The target is bacterial Recombination protein U.

Target sequence: MKPITHTELVELGYKWCLKRCGVAFKELKTTNKEIPDVIGFRSCNYTFLLEAKVSRSDFMVDKKKSFREQPEKGMGDFRFYITPKGLLTKEELPFKWGLIEVDSYNRMKTVYNPFGTGNIYSRWNKNEKNTEAESRIMYSVLRRLQEQKVIDTIYS

Starting binder: MTLEEYVDRFDFKPGYEKVRDRVIERFREKHGDREVDDEDEPELFGLMMQAFDEVDEEEDERRFGRRR

Predicted complex (target, then binder):
Amino acid sequence: MKPITHTELVELGYKWCLKRCGVAFKELKTTNKEIPDVIGFRSCNYTFLLEAKVSRSDFMVDKKKSFREQPEKGMGDFRFYITPKGLLTKEELPFKWGLIEVDSYNRMKTVYNPFGTGNIYSRWNKNEKNTEAESRIMYSVLRRLQEQKVIDTIYS
Amino acid sequence: MTLEEYVDRFDFKPGYEKVRDRVIERFREKHGDREVDDEDEPELFGLMMQAFDEVDEEEDERRFGRRR
Repeated sequence: MKPITHTELVELGYKWCLKRCGVAFKELKTTNKEIPDVIGFRSCNYTFLLEAKVSRSDFMVDKKKSFREQPEKGMGDFRFYITPKGLLTKEELPFKWGLIEVDSYNRMKTVYNPFGTGNIYSRWNKNEKNTEAESRIMYSVLRRLQEQKVIDTIYS
Repeated sequence: MTLEEYVDRFDFKPGYEKVRDRVIERFREKHGDREVDDEDEPELFGLMMQAFDEVDEEEDERRFGRRR
């Protein structure tokens, strides 16, 4: 059976994000150093960042990036890895990173959420994050919509 | 602010009214009818995330039917 690809994981993560966020973007290149596999934006100024990993070596490389070693330089209030089932355990996740597993039927299950459920948490913790980087994403998207002459649809 | 007013600021997409309603019902069941503020937001947001996960599972069960 053919293993799931990075691109397929990104597509699934995008669907997961779009259910929970009003907008989401896949692998959007900007002037930022970080290029999230998926980033989603909510109306309450919360952002979700997802990183797709298909191998343990890819995960280990990700952990050494500067915006992972200094997590306040990264994007996303809520951060999740999305991986094939069984690739990672919750014990090896960096602080305040969750885990979404994808099974052989492409079903997504949130198996670890350090941000919790309301019944379990008495306190909520977001990651400290690079808000300027997130603003650059939104500007870049709006600029492209302006250049494509579709931004005027917001006035209806 | 009422519970409904606060939860509506989460801006649920069309078709996700059952997520919204589940958050409201669970918070009201636990805390009764009282005004809410930003100190309640972490619990409300947590309830929302849990409800999304549950609705996803319910949708998968519908696609495959009852298996249990």

Every structure and every effect on binding described here is computed, not measured.

The first step, F52N in the binder's third helix, probably leaves it binding far less tightly. F52 lies against the target's K19 and R20, whose long aliphatic stems suit a flat ring. With a short, polar asparagine there, the binder cannot be placed reliably.

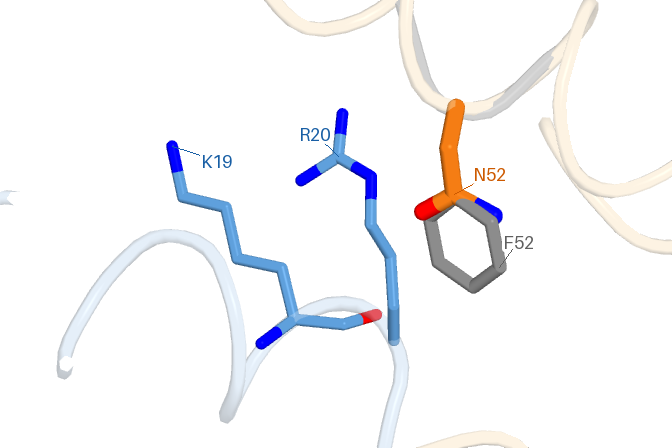
F52N beside target K19 and R20, with the old side chain gray, the new one orange and target residues blue. Dashes in these pictures mark polar contacts in a single prediction; the description keeps to bonds found in a majority of the models.

The F52Q complex is also predicted to be much weaker than that of the parent, the best design so far. Glutamine still reaches target K19 and R20, so reach alone seems insufficient without the ring's broad nonpolar face.

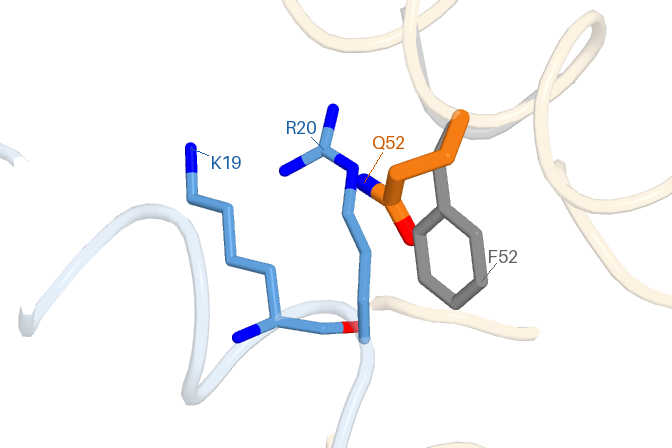
F52Q with target K19 and R20.

With D53F in place, the modelled engagement is far worse than the parent's. D53, next along the helix, forms a salt bridge with target R20 and a hydrogen bond to T110. Phenylalanine can make neither, which may be why no dependable pose emerges.

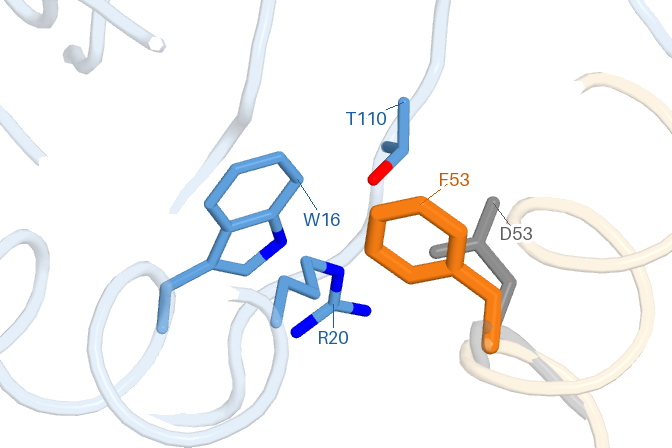
D53F laid onto the parent's pose, with target W16, R20 and T110.

R9S, in the first helix, weakens predicted binding. R9 hydrogen-bonds through its backbone to target S43, whereas serine only grazes that residue, and new packing of binder K13 on target G22 evidently does not compensate. Since the lost bond is a main-chain one, the side chain's effect is presumably indirect.

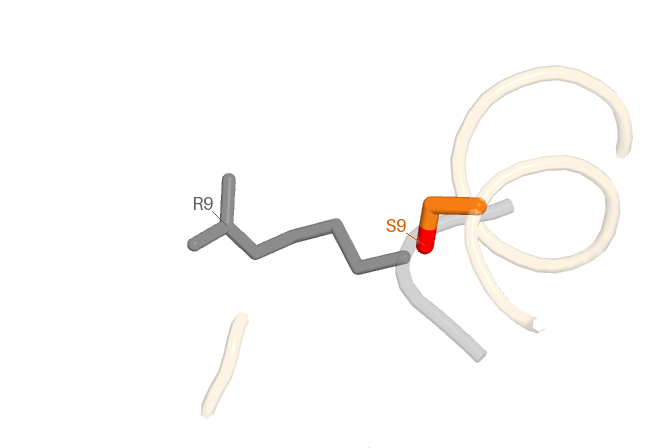
R9S, with no target residue near enough to be drawn.

Introducing M49K into the third helix sharply lowers the computed affinity. M49 rests on target F48, and the lysine variant has no convincing pose. The likely cost is burying a charge against an aromatic surface.

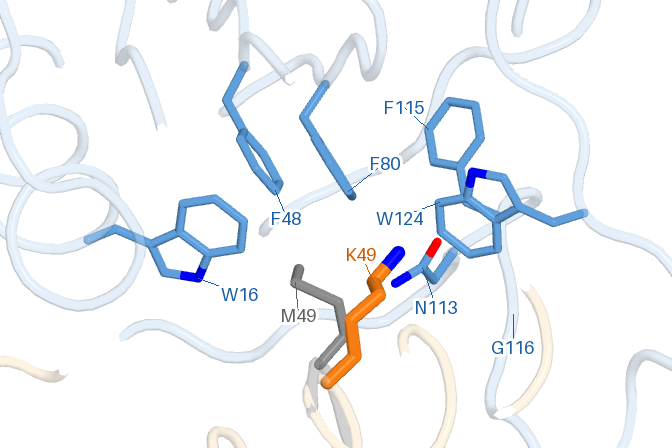
M49K laid onto the parent's pose, with target residues including F48, F80 and F115.

The binder with P42A is expected to roughly match the parent. This proline, early in the third helix, packs against target W124, while alanine just brushes G118, N119 and Y121 to R123. The proline's contact appears dispensable, and the parent stays.

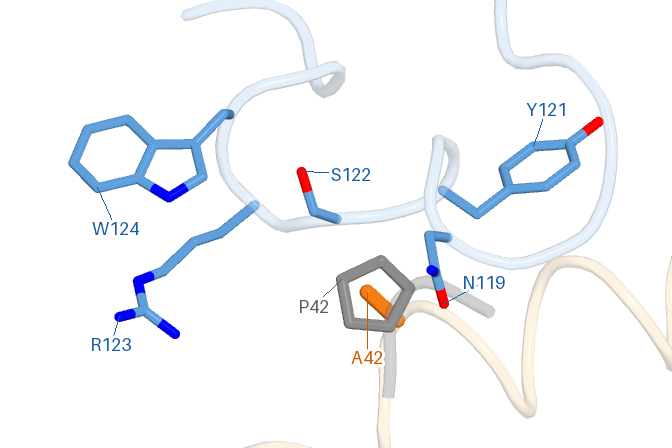
P42A with target N119, Y121, S122, R123 and W124.

G46N, a turn further on, probably leaves binding about as tight. The glycine skims target loop residues G116 and G118, and asparagine settles against G116. There seems to be room for a side chain, but little reward for this one.

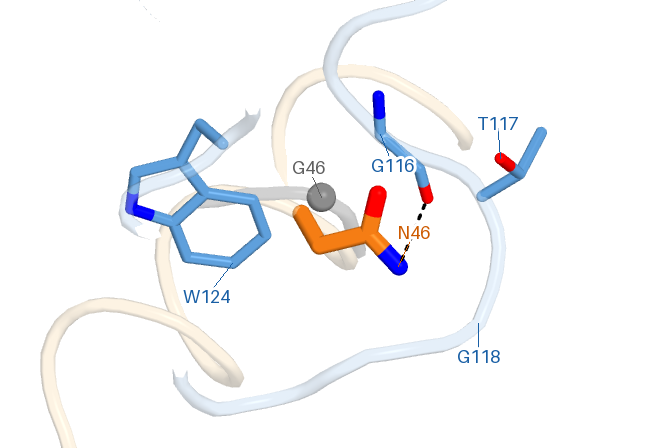
G46N with target G116, T117, G118 and W124.

The M48W complex is predicted to be weaker than the parent's. In mid-helix, M48 leans on target R42, and tryptophan extends that contact to R20 and F48. Binder K13 and Q50 gain hydrogen bonds to the target backbone at C21 and G116, and binder M49 reaches target F115, but R9 loses its bond to target S43. Perhaps the bulky ring shifts the binder into a poorer fit despite the added contacts.

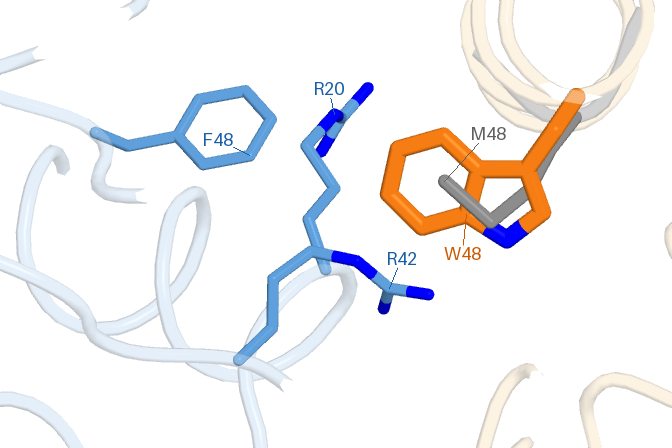
M48W with target R20, R42 and F48.

With M49L, the target is engaged about as well as by the parent in the model. Leucine keeps the packing on target F48 and adds F115. Set beside the lysine result, this suggests that the position needs hydrophobic character more than methionine itself.

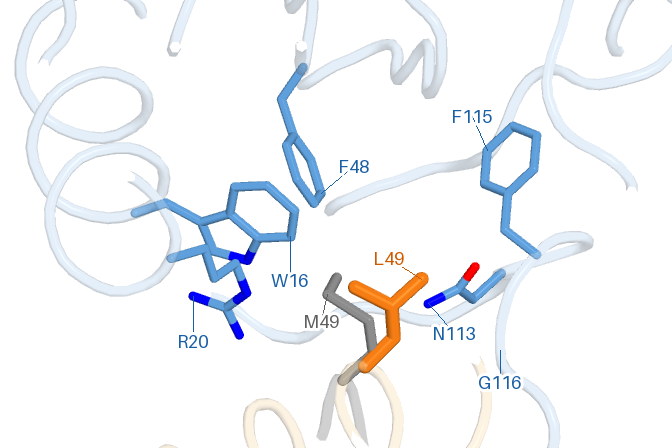
M49L with target residues including F48 and F115.

K13F, in the loop after the first helix, weakens predicted binding. The lysine hydrogen-bonds to the backbone of target L18, a partner suited to a donor on a flexible arm. Phenylalanine has no side-chain donor and makes only glancing contact with target K19 and G22, which plausibly explains the drop.

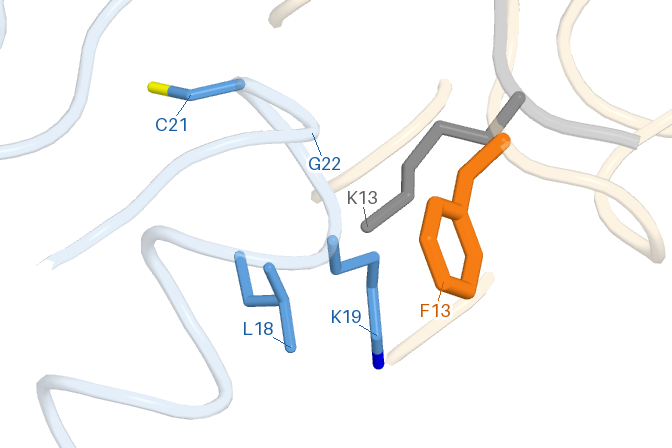
K13F with target L18, K19, C21 and G22.

Introducing D56G into the third helix lowers the computed affinity. D56 pairs with both K19 and R20 of the target, while glycine holds no lasting contact, and binder R9's bond to target S43 goes too. Lost charge pairing is the likeliest cause, though glycine may also loosen the helix.

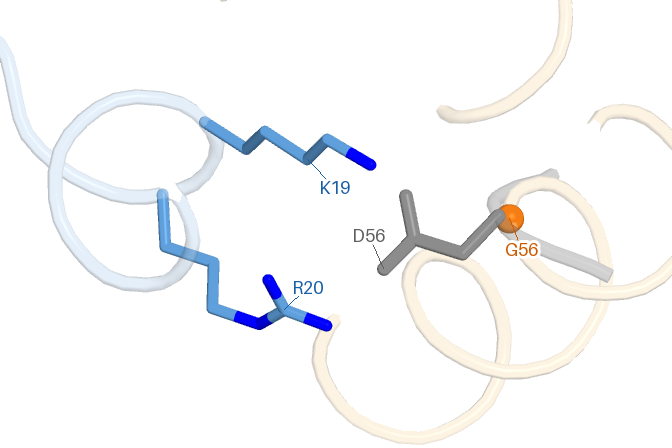
D56G with target K19 and R20.

The binder with F45V is predicted to outbind the parent. From the third helix, F45 touches target R42, Y46, F48 and F78, and valine keeps only Y46 and F78. Binder M49, however, now packs on target F78, F80 and F115 as well, while binder D60 leaves target R107. My reading is that the smaller side chain lets M49 seat more fully among the aromatics. The F45V variant becomes the parent.

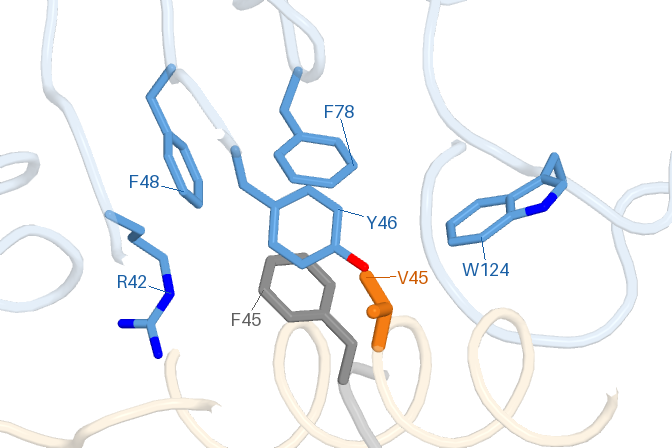
F45V with target R42, Y46, F48, F78 and W124.

Adding Y16N, in the same loop as K13, probably tightens binding further. Tyrosine lies against target K19, whereas asparagine hydrogen-bonds to its backbone. Binder K13 gains a bond to the backbone of target C21, binder D56 packs on K19, and binder R67 is no longer close to the like-charged target R107. A small polar residue may let the loop sit more snugly. F45V/Y16N is carried forward as the parent.

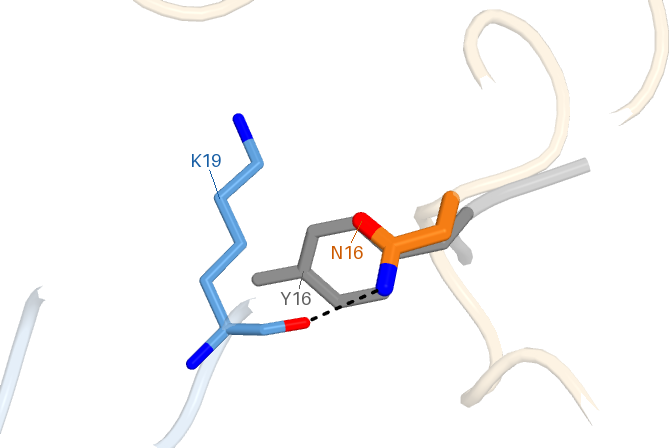
Y16N with target K19.

The complex with F52Y added is predicted to be about as tight as this parent's. Tyrosine preserves the packing on target K19 and R20, and its hydroxyl can account for a new hydrogen bond to R42, which brings no clear gain. Given the two amide results, the ring looks like the important feature.

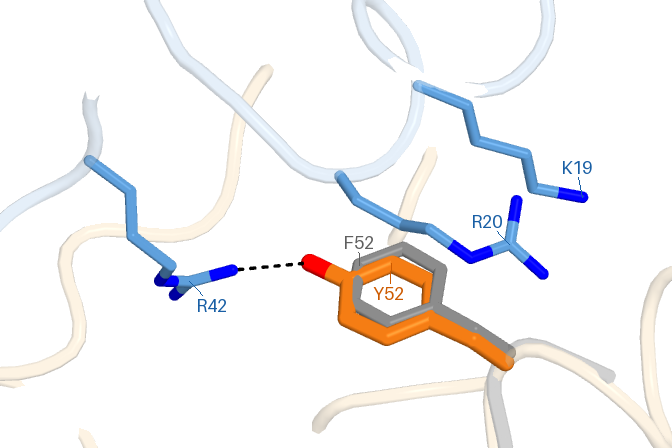
F52Y with target K19, R20 and R42.

With F64Y, near the binder's C-terminus, modelled engagement is essentially the parent's. Either ring lies against target R107, as aromatics often do with arginine, and the hydroxyl finds no new partner.

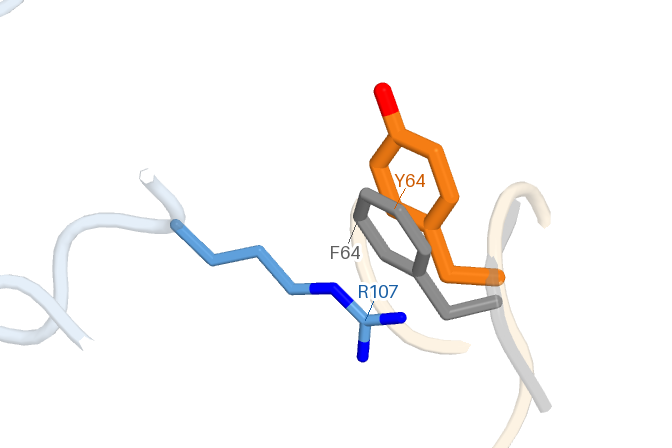
F64Y with target R107.

F12D, in the loop beside K13, weakens predicted binding. F12 hardly meets target R42, while aspartate contacts S43 and binder F10 reaches target C44. But the binder loses K13's packing on G22, N16's bond to K19 and D56's packing on K19. F12 may therefore matter mostly for shaping the loop that positions its neighbours.

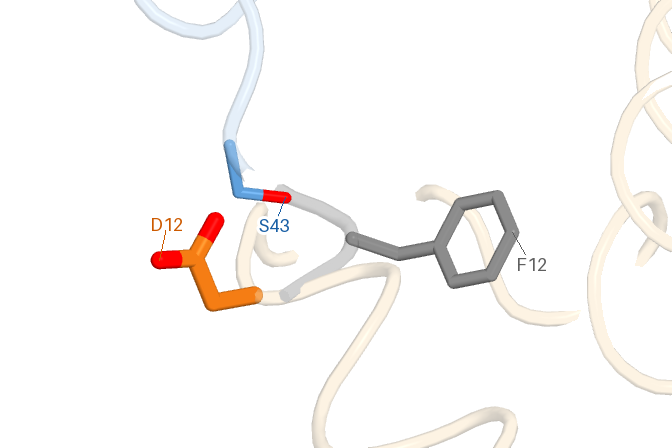
F12D and target S43, with the old binder laid onto the new pose.

Introducing E43N, early in the third helix, leaves the computed affinity about unchanged. Glutamate rests on target G118 and N119, and the shorter asparagine only brushes N119. That contact seems to contribute little, and the parent is kept.

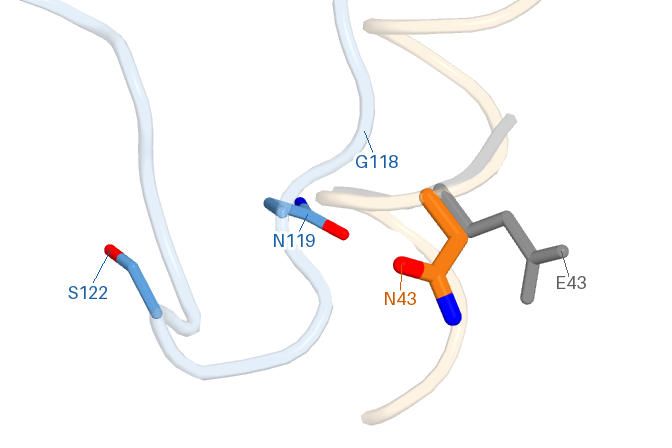
E43N with target G118, N119 and S122.

The best design overall is F45V/Y16N, which has a confidently modelled interface and is predicted to bind far better than the starting binder.

Final binder: MTLEEYVDRFDFKPGNEKVRDRVIERFREKHGDREVDDEDEPELVGLMMQAFDEVDEEEDERRFGRRR

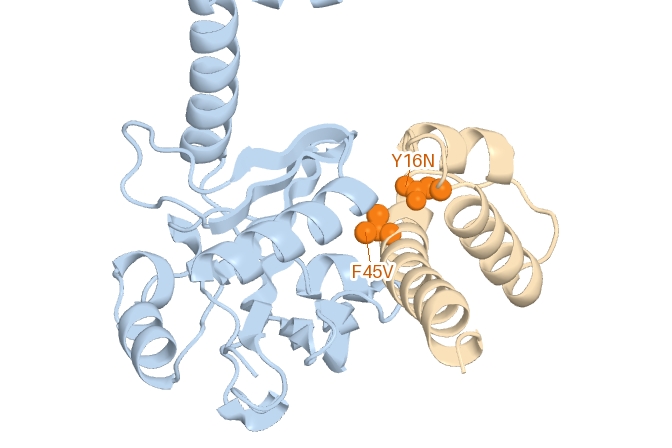
The whole final complex, target pale blue and binder pale orange, with the side chains that differ from the start as orange spheres.

The predictions favor a binder whose third helix serves two neighbouring surfaces. Against the target's basic K19 and R20, they favor an aromatic ring at binder position 52, phenylalanine or tyrosine, flanked by aspartates at 53 and 56. Against the aromatic patch of target Y46, F48, F78, F80 and F115, they favor moderately sized hydrophobic residues: valine at binder 45 and methionine or leucine at 49, with methionine kept at 48.

In the binder's loop, they favor hydrogen bonds to the target backbone at L18, K19 and C21, made by K13 and N16, with F12 and the nearby R9 retained. Binder positions 42, 43, 46 and 64 tolerate the changes tried. The things to avoid, by these predictions, are an amide at 52, a charge at 49 or 12, loss of the acid at 53 or 56, and large rings at 13, 16, 45 or 48, even where they touch more of the target.